User: The target is a lysozyme from Burkholderiales.

Target sequence: MGGGTLAHTGPCTPEELRTPVTTTQVNAQLATRVRRAEVAVRRHVSGRQLTQLQFDELVSYAYNTGNTGALAVFRSANQSDDAGVVSHMNQRVWIHPRDDNGRRLAPVRSNGLVNRRRLESAPFQPQQRAQ

Starting binder: SSEELAIDMLKISSKLPKTERKVIPEMFKNAYKKIEKSKKDKKESIKIVVFYIQSNDNEWLIPLFKAEAKKVKNKKELLEVVKQFSSYFEN

Structure prediction before any mutation:
Amino acid sequence: MGGGTLAHTGPCTPEELRTPVTTTQVNAQLATRVRRAEVAVRRHVSGRQLTQLQFDELVSYAYNTGNTGALAVFRSANQSDDAGVVSHMNQRVWIHPRDDNGRRLAPVRSNGLVNRRRLESAPFQPQQRAQ
Amino acid sequence: SSEELAIDMLKISSKLPKTERKVIPEMFKNAYKKIEKSKKDKKESIKIVVFYIQSNDNEWLIPLFKAEAKKVKNKKELLEVVKQFSSYFEN
Repeated sequence: MGGGTLAHTGPCTPEELRTPVTTTQVNAQLATRVRRAEVAVRRHVSGRQLTQLQFDELVSYAYNTGNTGALAVFRSANQSDDAGVVSHMNQRVWIHPRDDNGRRLAPVRSNGLVNRRRLESAPFQPQQRAQ
Repeated sequence: SSEELAIDMLKISSKLPKTERKVIPEMFKNAYKKIEKSKKDKKESIKIVVFYIQSNDNEWLIPLFKAEAKKVKNKKELLEVVKQFSSYFEN
């Protein structure tokens, strides 16, 4: 939360502490999330061949955005519309921060997500496809 | 233990997509630079790191980071925790 003056003067809420997490729990959750993203890419992008790099980055994108969030990218990829893949990926660069009451603030463009999308879309750029 | 955590974090790292393993260290390095340059204390610096984690959609890291951050007493030690977390995801 970017508004961190005295807005959080109390102790951590139960929700802030509810993930007193074991690394085992995180490991299991992440493995499941990656596996689901892999299944989703294979299911939705069956109409063309993908390079290993293209497959890996679709998995990374779906892992990050969720399978529903990735549907537009999947459709473009499945139609061999690589420009559409790049375009849709680069639209997903916004975060929705919340105030101390959980209310959504105006979206903010994340430089971290911009960089991530550049990496994820690279195998679909013309110069990468030519290789 | 510290060794057990490192083993566990490397195991987690190995399951992540390759791009995730590139962006997470960069995120922690950027957070490190931000808090190193600031005059904020440990408590406020933790909030800054959490903001960087959230801004990069890595919320699963928050409880892991907070657990280690609670074990150290000052900002200087917190900077080492941030550096340690970055290192778990570097190949």

Model: All structures and binding effects here are a prediction model's presumably reasonable guesses, not measurements.

User: In the first trial, do the binder substitutions Pro17Ser, Val23Asn and Asp57Ile gain affinity?

Model: No, predicted affinity falls sharply. Loop residue Pro17 rests against the target's Val34, Ser60 and Tyr63, whereas serine only hydrogen-bonds to Ser60. Asn23 loosens valine's hold on target Arg116. The lost packing may outweigh Ile57's new contact with target Ile95. The starting binder remains the reference, the best design so far.

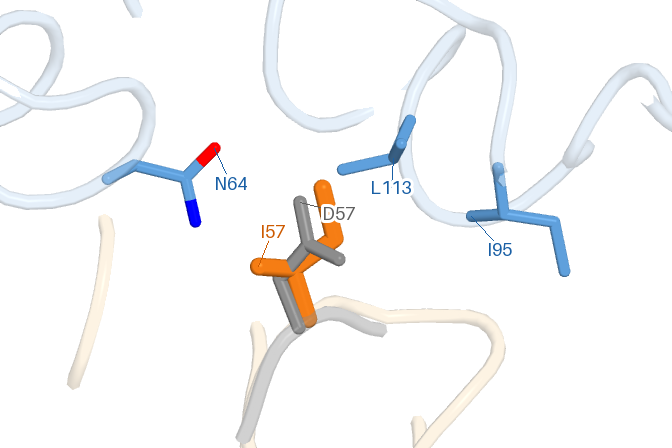
Asp57Ile near target Asn64, Ile95 and Leu113, with the old side chain gray, the new one orange and target residues blue. The close-ups each come from a single predicted structure, whose polar contacts are dashed; only those that persist from model to model count as bonds in the text.

User: Predict the consequence of Phe51Tyr with Asp57Gln for target engagement.

Model: Probably stronger engagement, so both enter the reference. Gln57 keeps aspartate's contact with target Leu113 and also reaches Ile95. A longer, neutral side chain may suit that hydrophobic patch, though neither substitution is tested alone. Position 51 makes no steady contact either way, and binder Leu64 leaves target Val26.

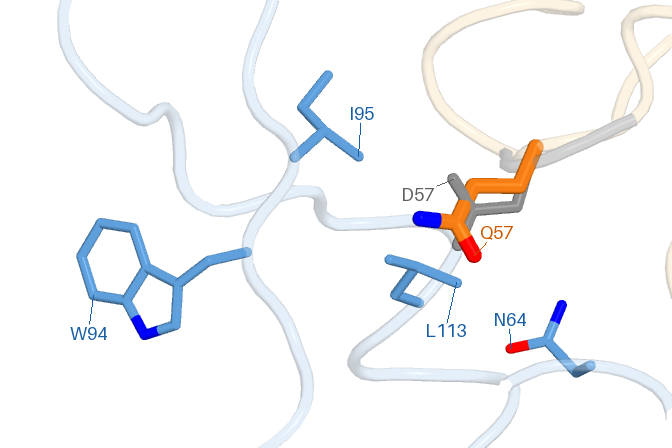
Asp57Gln near target Asn64, Trp94, Ile95 and Leu113.

User: Would the Lys15Leu variant be preferred over the reference?

Model: Yes, it is predicted to bind better and is carried forward. Both residues, in the first helix, lie against target Asn27 and Ala31, but leucine presumably fits there without the cost of partly burying a charge. Binder Leu64 also regains target Val26.

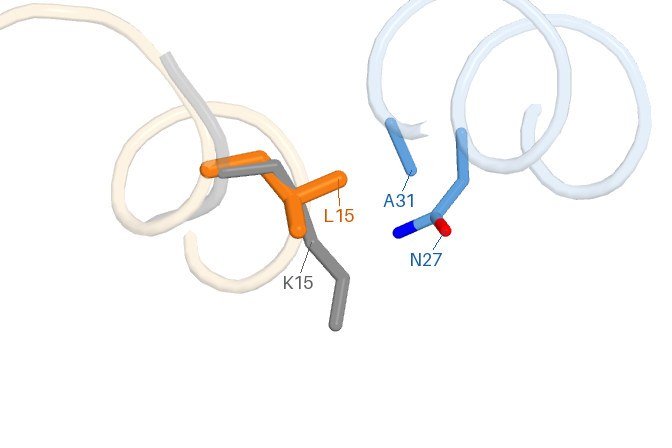
Lys15Leu beside target Asn27 and Ala31.

User: Is binding better after Gln54Lys, or not?

Model: Not better; predicted binding is about the same, so Gln54 stays. Both side chains only graze target Ile95 from the third helix, and the new charge finds no partner.

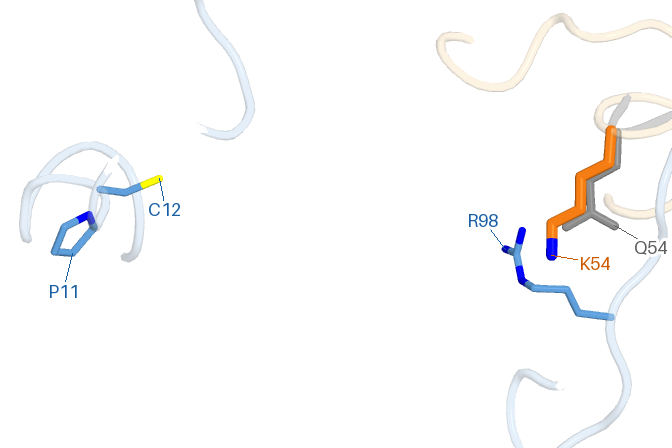
Gln54Lys with target Pro11, Cys12 and Arg98.

User: Does Leu15Thr with Glu20Gln gain affinity?

Model: No, the pair lowers predicted affinity. Thr15 hydrogen-bonds to target Asn27 and touches Leu30 and Ala31. Gln20 still lies against target Tyr63 but, being neutral, loses glutamate's salt bridge with Arg116. That is a plausible cause, though giving up leucine may also matter.

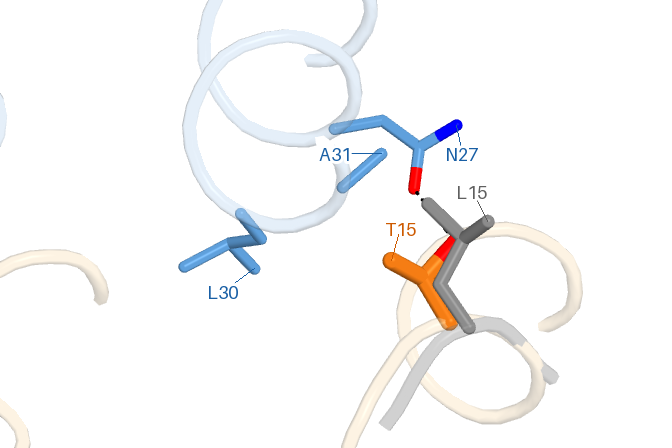
Leu15Thr beside target Asn27, Leu30 and Ala31.

User: What does Glu26Gln do to engagement?

Model: Probably little, and Glu26 stays. This second-helix residue hydrogen-bonds to target Asn115 in the starting model, but has no lasting contact in the current reference, and neither does glutamine.

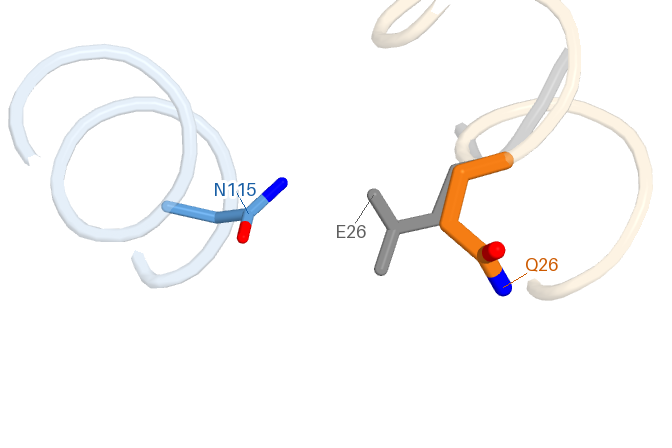
Glu26Gln near target Asn115.

User: Would a variant with Thr19Ser and Gln57Gly be preferred?

Model: No, the reference is predicted to bind better. Thr19 hydrogen-bonds to target Glu57 and leans on Leu119; serine, lacking the methyl group, gives up both and bonds to Ser60. Binder Gly57 has no side chain to cover target Leu113. New contacts, including a salt bridge from binder Lys18 to target Asp56, apparently fail to compensate.

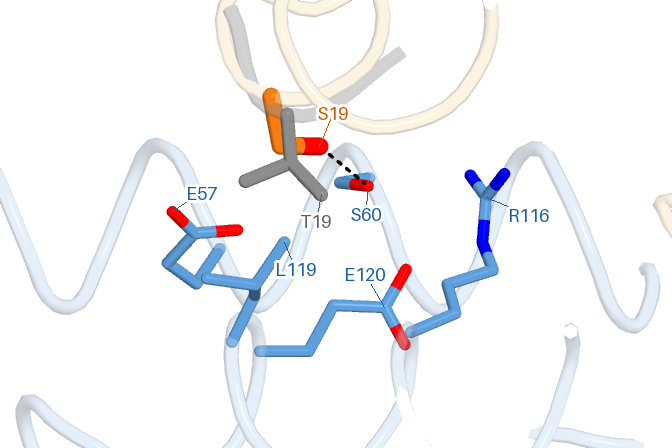
Thr19Ser among target Glu57, Ser60, Arg116, Leu119 and Glu120.

User: Is binding better after Lys11Val, Ser55Tyr and Trp60Phe, or not?

Model: It is predicted to be far worse. Position 11 remains marginal, and Phe60 keeps tryptophan's target partners, Val26 and Leu30, with a smaller ring. Tyr55 settles against target Ile95 and Ser110 but loses the backbone hydrogen bond to Ser110. Binder Ile12, Leu15 and Gln57 each lose a contact too, suggesting a shifted fit that cannot be pinned on one substitution.

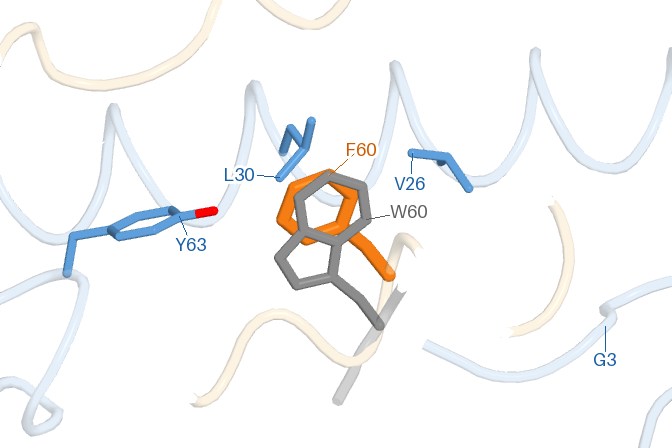
Trp60Phe near target Gly3, Val26, Leu30 and Tyr63.

User: Is Glu20Arg a gain-of-affinity substitution?

Model: No, predicted affinity drops steeply. Glu20 sits against target Tyr63 and pairs with Arg116, so arginine would bring like charges together. Repulsion is a reasonable inference, but the variant has no reliable modelled placement from which to read contacts.

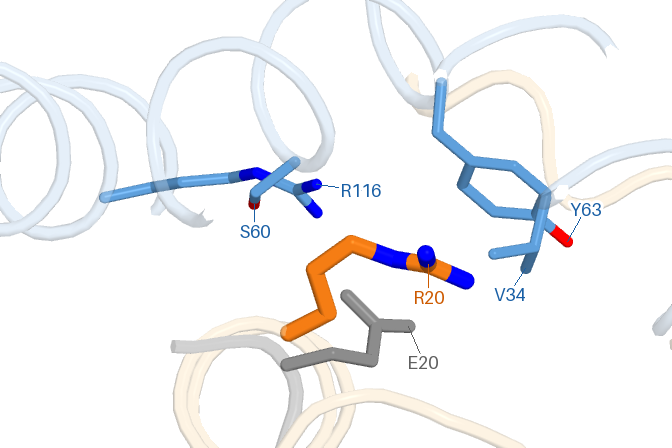
Glu20Arg with target Val34, Ser60, Tyr63 and Arg116.

User: Predict the consequence of Ile12Gln with Gln54Tyr.

Model: Probably weaker engagement. Ile12 nestles against Thr23, Val26 and Asn27 on a target helix; polar glutamine keeps only Asn27, and binder Leu64 also leaves Val26. Tyr54 gains target Ile95, Pro97 and a hydrogen bond to the His96 backbone, seemingly too little to offset the uncovered hydrophobic surface.

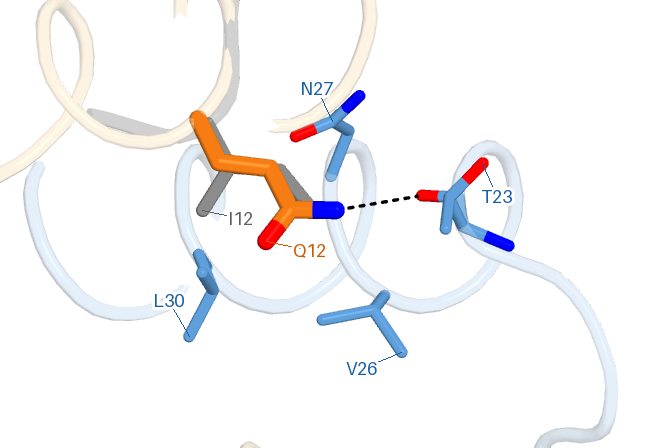
Ile12Gln beside target Thr23, Val26, Asn27 and Leu30.

User: Would Gln54Phe with Ile62Val be preferred over the reference?

Model: No; neither design is predicted to bind clearly better, so the reference stands. Phe54 merely brushes target Ile95, as glutamine does. The shorter Val62 loses isoleucine's contact with target Leu17, suggesting that this contact contributes little.

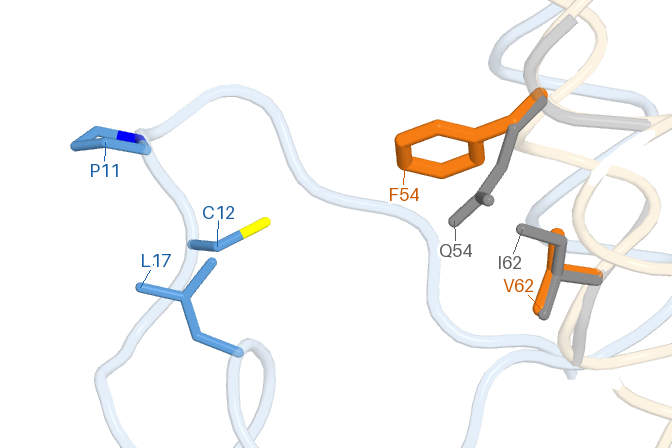
Gln54Phe and Ile62Val with target Pro11, Cys12 and Leu17.

User: Is binding better after Glu59Lys, Leu64Tyr and Lys66Ser?

Model: No, it is modelled as much worse. In the fourth helix, Glu59 touches target Cys12, while Lys59 adds hydrogen bonds to His8, Gly10 and Pro11 and a salt bridge with Glu16. Tyr64 keeps target Val26 and bonds to Thr23; position 66 stays clear. However, binder Ile12 loses target Asn27, Ser55 loses Ser110, and Gln57 loses Leu113. The new contacts may pull the binder from a better seat.

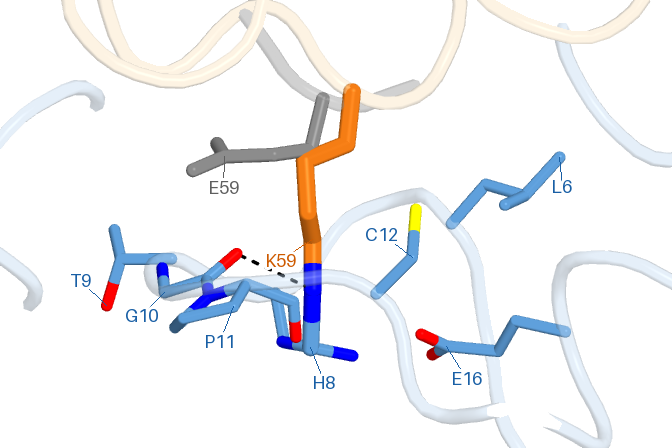
Glu59Lys near target His8, Gly10, Pro11, Cys12 and Glu16.

User: Do Val23Ala, Asn56Phe and Lys66Ala gain affinity?

Model: No, they greatly reduce predicted affinity. Ala23 no longer reaches target Arg116, and position 66 again touches nothing steadily. Phe56 presses on target Gly112, which asparagine only skims. Its bulk may displace its neighbours, since binder Ser55 and Gln57 lose target Ser110 and Leu113, respectively.

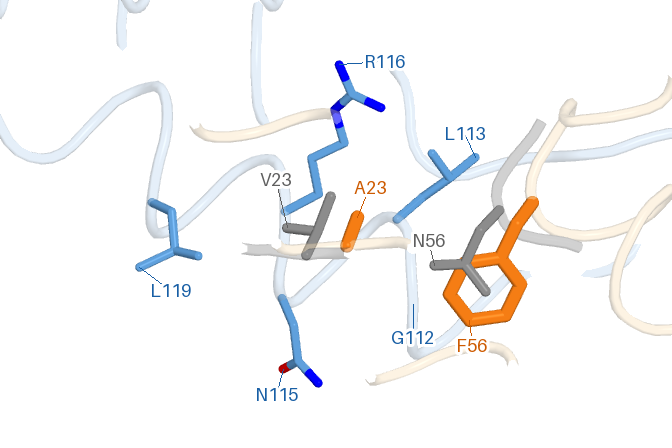
Asn56Phe and Val23Ala near target Gly112, Leu113, Asn115 and Arg116.

User: How does Leu16Met affect engagement?

Model: It probably weakens it. In the loop after the first helix, methionine keeps leucine's contact with target Tyr63 and adds Leu30. Yet binder Glu20 loses its packing against Tyr63, and binder Pro63 leaves target Val21. The longer, more flexible chain may unsettle the surrounding fit.

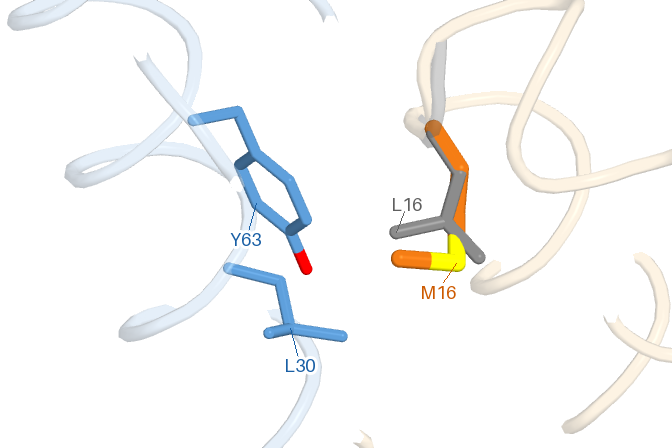
Leu16Met beside target Leu30 and Tyr63.

User: Would the Trp60Tyr variant be preferred?

Model: No, predictions favor the reference. Both rings lie against target Val26 and Leu30, so the contacts do not explain the difference. Tryptophan's broader ring may cover that patch better, which would also fit the earlier Phe60 variant.

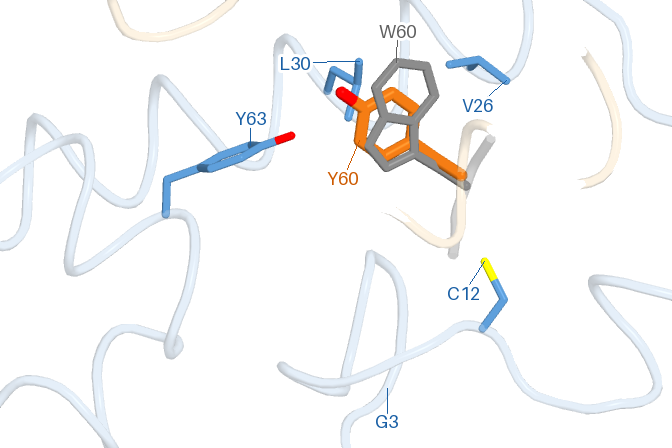
Trp60Tyr near target Val26, Leu30 and Tyr63.

User: Is binding better after Ile7Lys, Ser55Leu and Asn58Ile, or not?

Model: Better, by prediction, and all three are carried forward. Lys7 stays off the target, Leu55 preserves the backbone hydrogen bond to target Ser110, and Ile58 comes just within reach of Arg116. The clearer gains lie elsewhere: binder Glu20 hydrogen-bonds to target Tyr63, Lys47 forms a salt bridge with target Asp100, and Tyr51 meets target Pro97. The benefit may be indirect, and no single substitution can be credited.

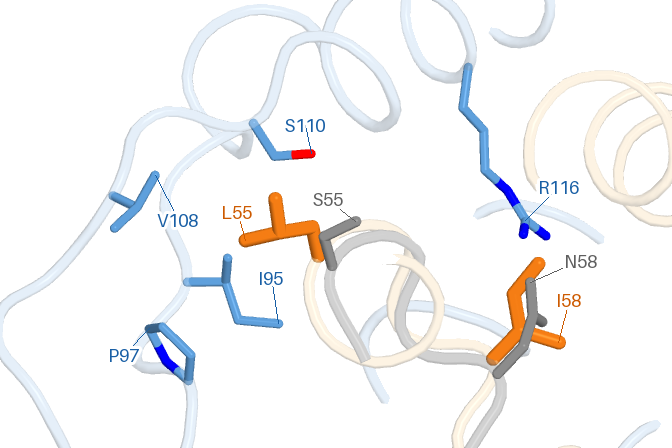
Ser55Leu and Asn58Ile near target Ile95, Pro97, Val108, Ser110 and Arg116.

User: Does Leu16Arg with Glu20Asp gain affinity?

Model: No, predicted affinity is far lower. Arg16 lies on target Leu30 and hydrogen-bonds to Tyr63, both only lightly touched by leucine in this reference. The shorter Asp20 keeps the Arg116 salt bridge but loses its hydrogen bond to Tyr63. Binder Ile12 and Leu15 slip off target Val26 and Ala31, perhaps because a bulky charged residue now crowds that hydrophobic surface.

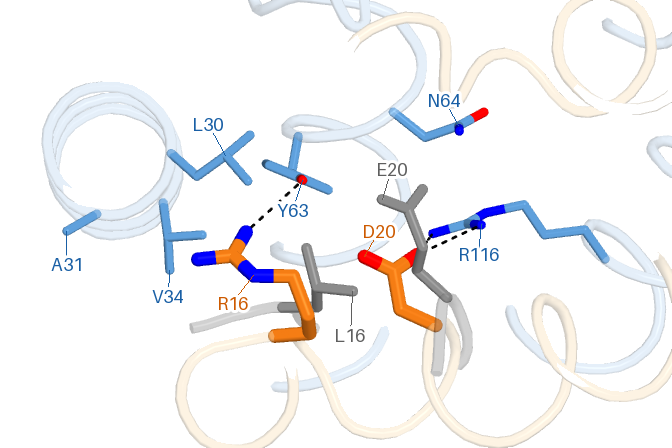
Glu20Asp and Leu16Arg near target Leu30, Ala31, Tyr63 and Arg116.

User: Which design is best overall?

Model: The one carrying Ile7Lys, Lys15Leu, Phe51Tyr, Ser55Leu, Asp57Gln and Asn58Ile. It is predicted to bind far better than the starting binder, with a confidently modelled interface.

Its sequence: SSEELAKDMLKISSLLPKTERKVIPEMFKNAYKKIEKSKKDKKESIKIVVYYIQLNQIEWLIPLFKAEAKKVKNKKELLEVVKQFSSYFEN

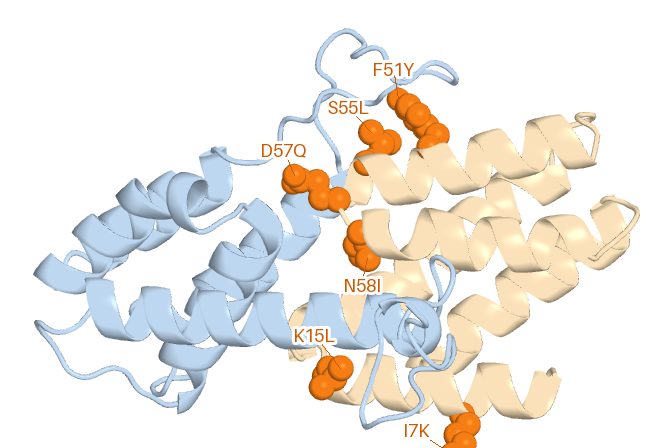
The whole complex, with the target pale blue, the binder pale orange and side chains that differ from the start as orange spheres.

User: What does this target want from a binder?

Model: The predictions favor hydrophobic cover for the target helix running from Thr23 to Val34, supplied by binder Ile12, Leu15, Pro17, Trp60 and Leu64, with Asp8 hydrogen-bonding to Thr23. Single substitutions support leucine at 15 and 16 and tryptophan at 60.

They also favor glutamate at binder position 20, which has the charge for target Arg116 and the reach for Tyr63. Nearby, binder Thr19 bonds to target Glu57, and binder Val23 rests on Arg116. Along the target's loop and adjoining helix, the favored design joins Lys47 to Asp100, Tyr51 to Pro97, the backbone of position 55 to Ser110, and Gln57 to Ile95 and Leu113. Binder positions 26 and 54 appear more tolerant.

The predictions argue against a positive charge at 20. More tentatively, since these substitutions come in groups, they discourage polar residues at 12, arginine at 16, smaller side chains at 19, 23 and 57, and aromatic rings at 55 and 56. Extra contacts are not expected to help when they cost the binder its hold on target Val26, Ser110 or Leu113 across several positions at once.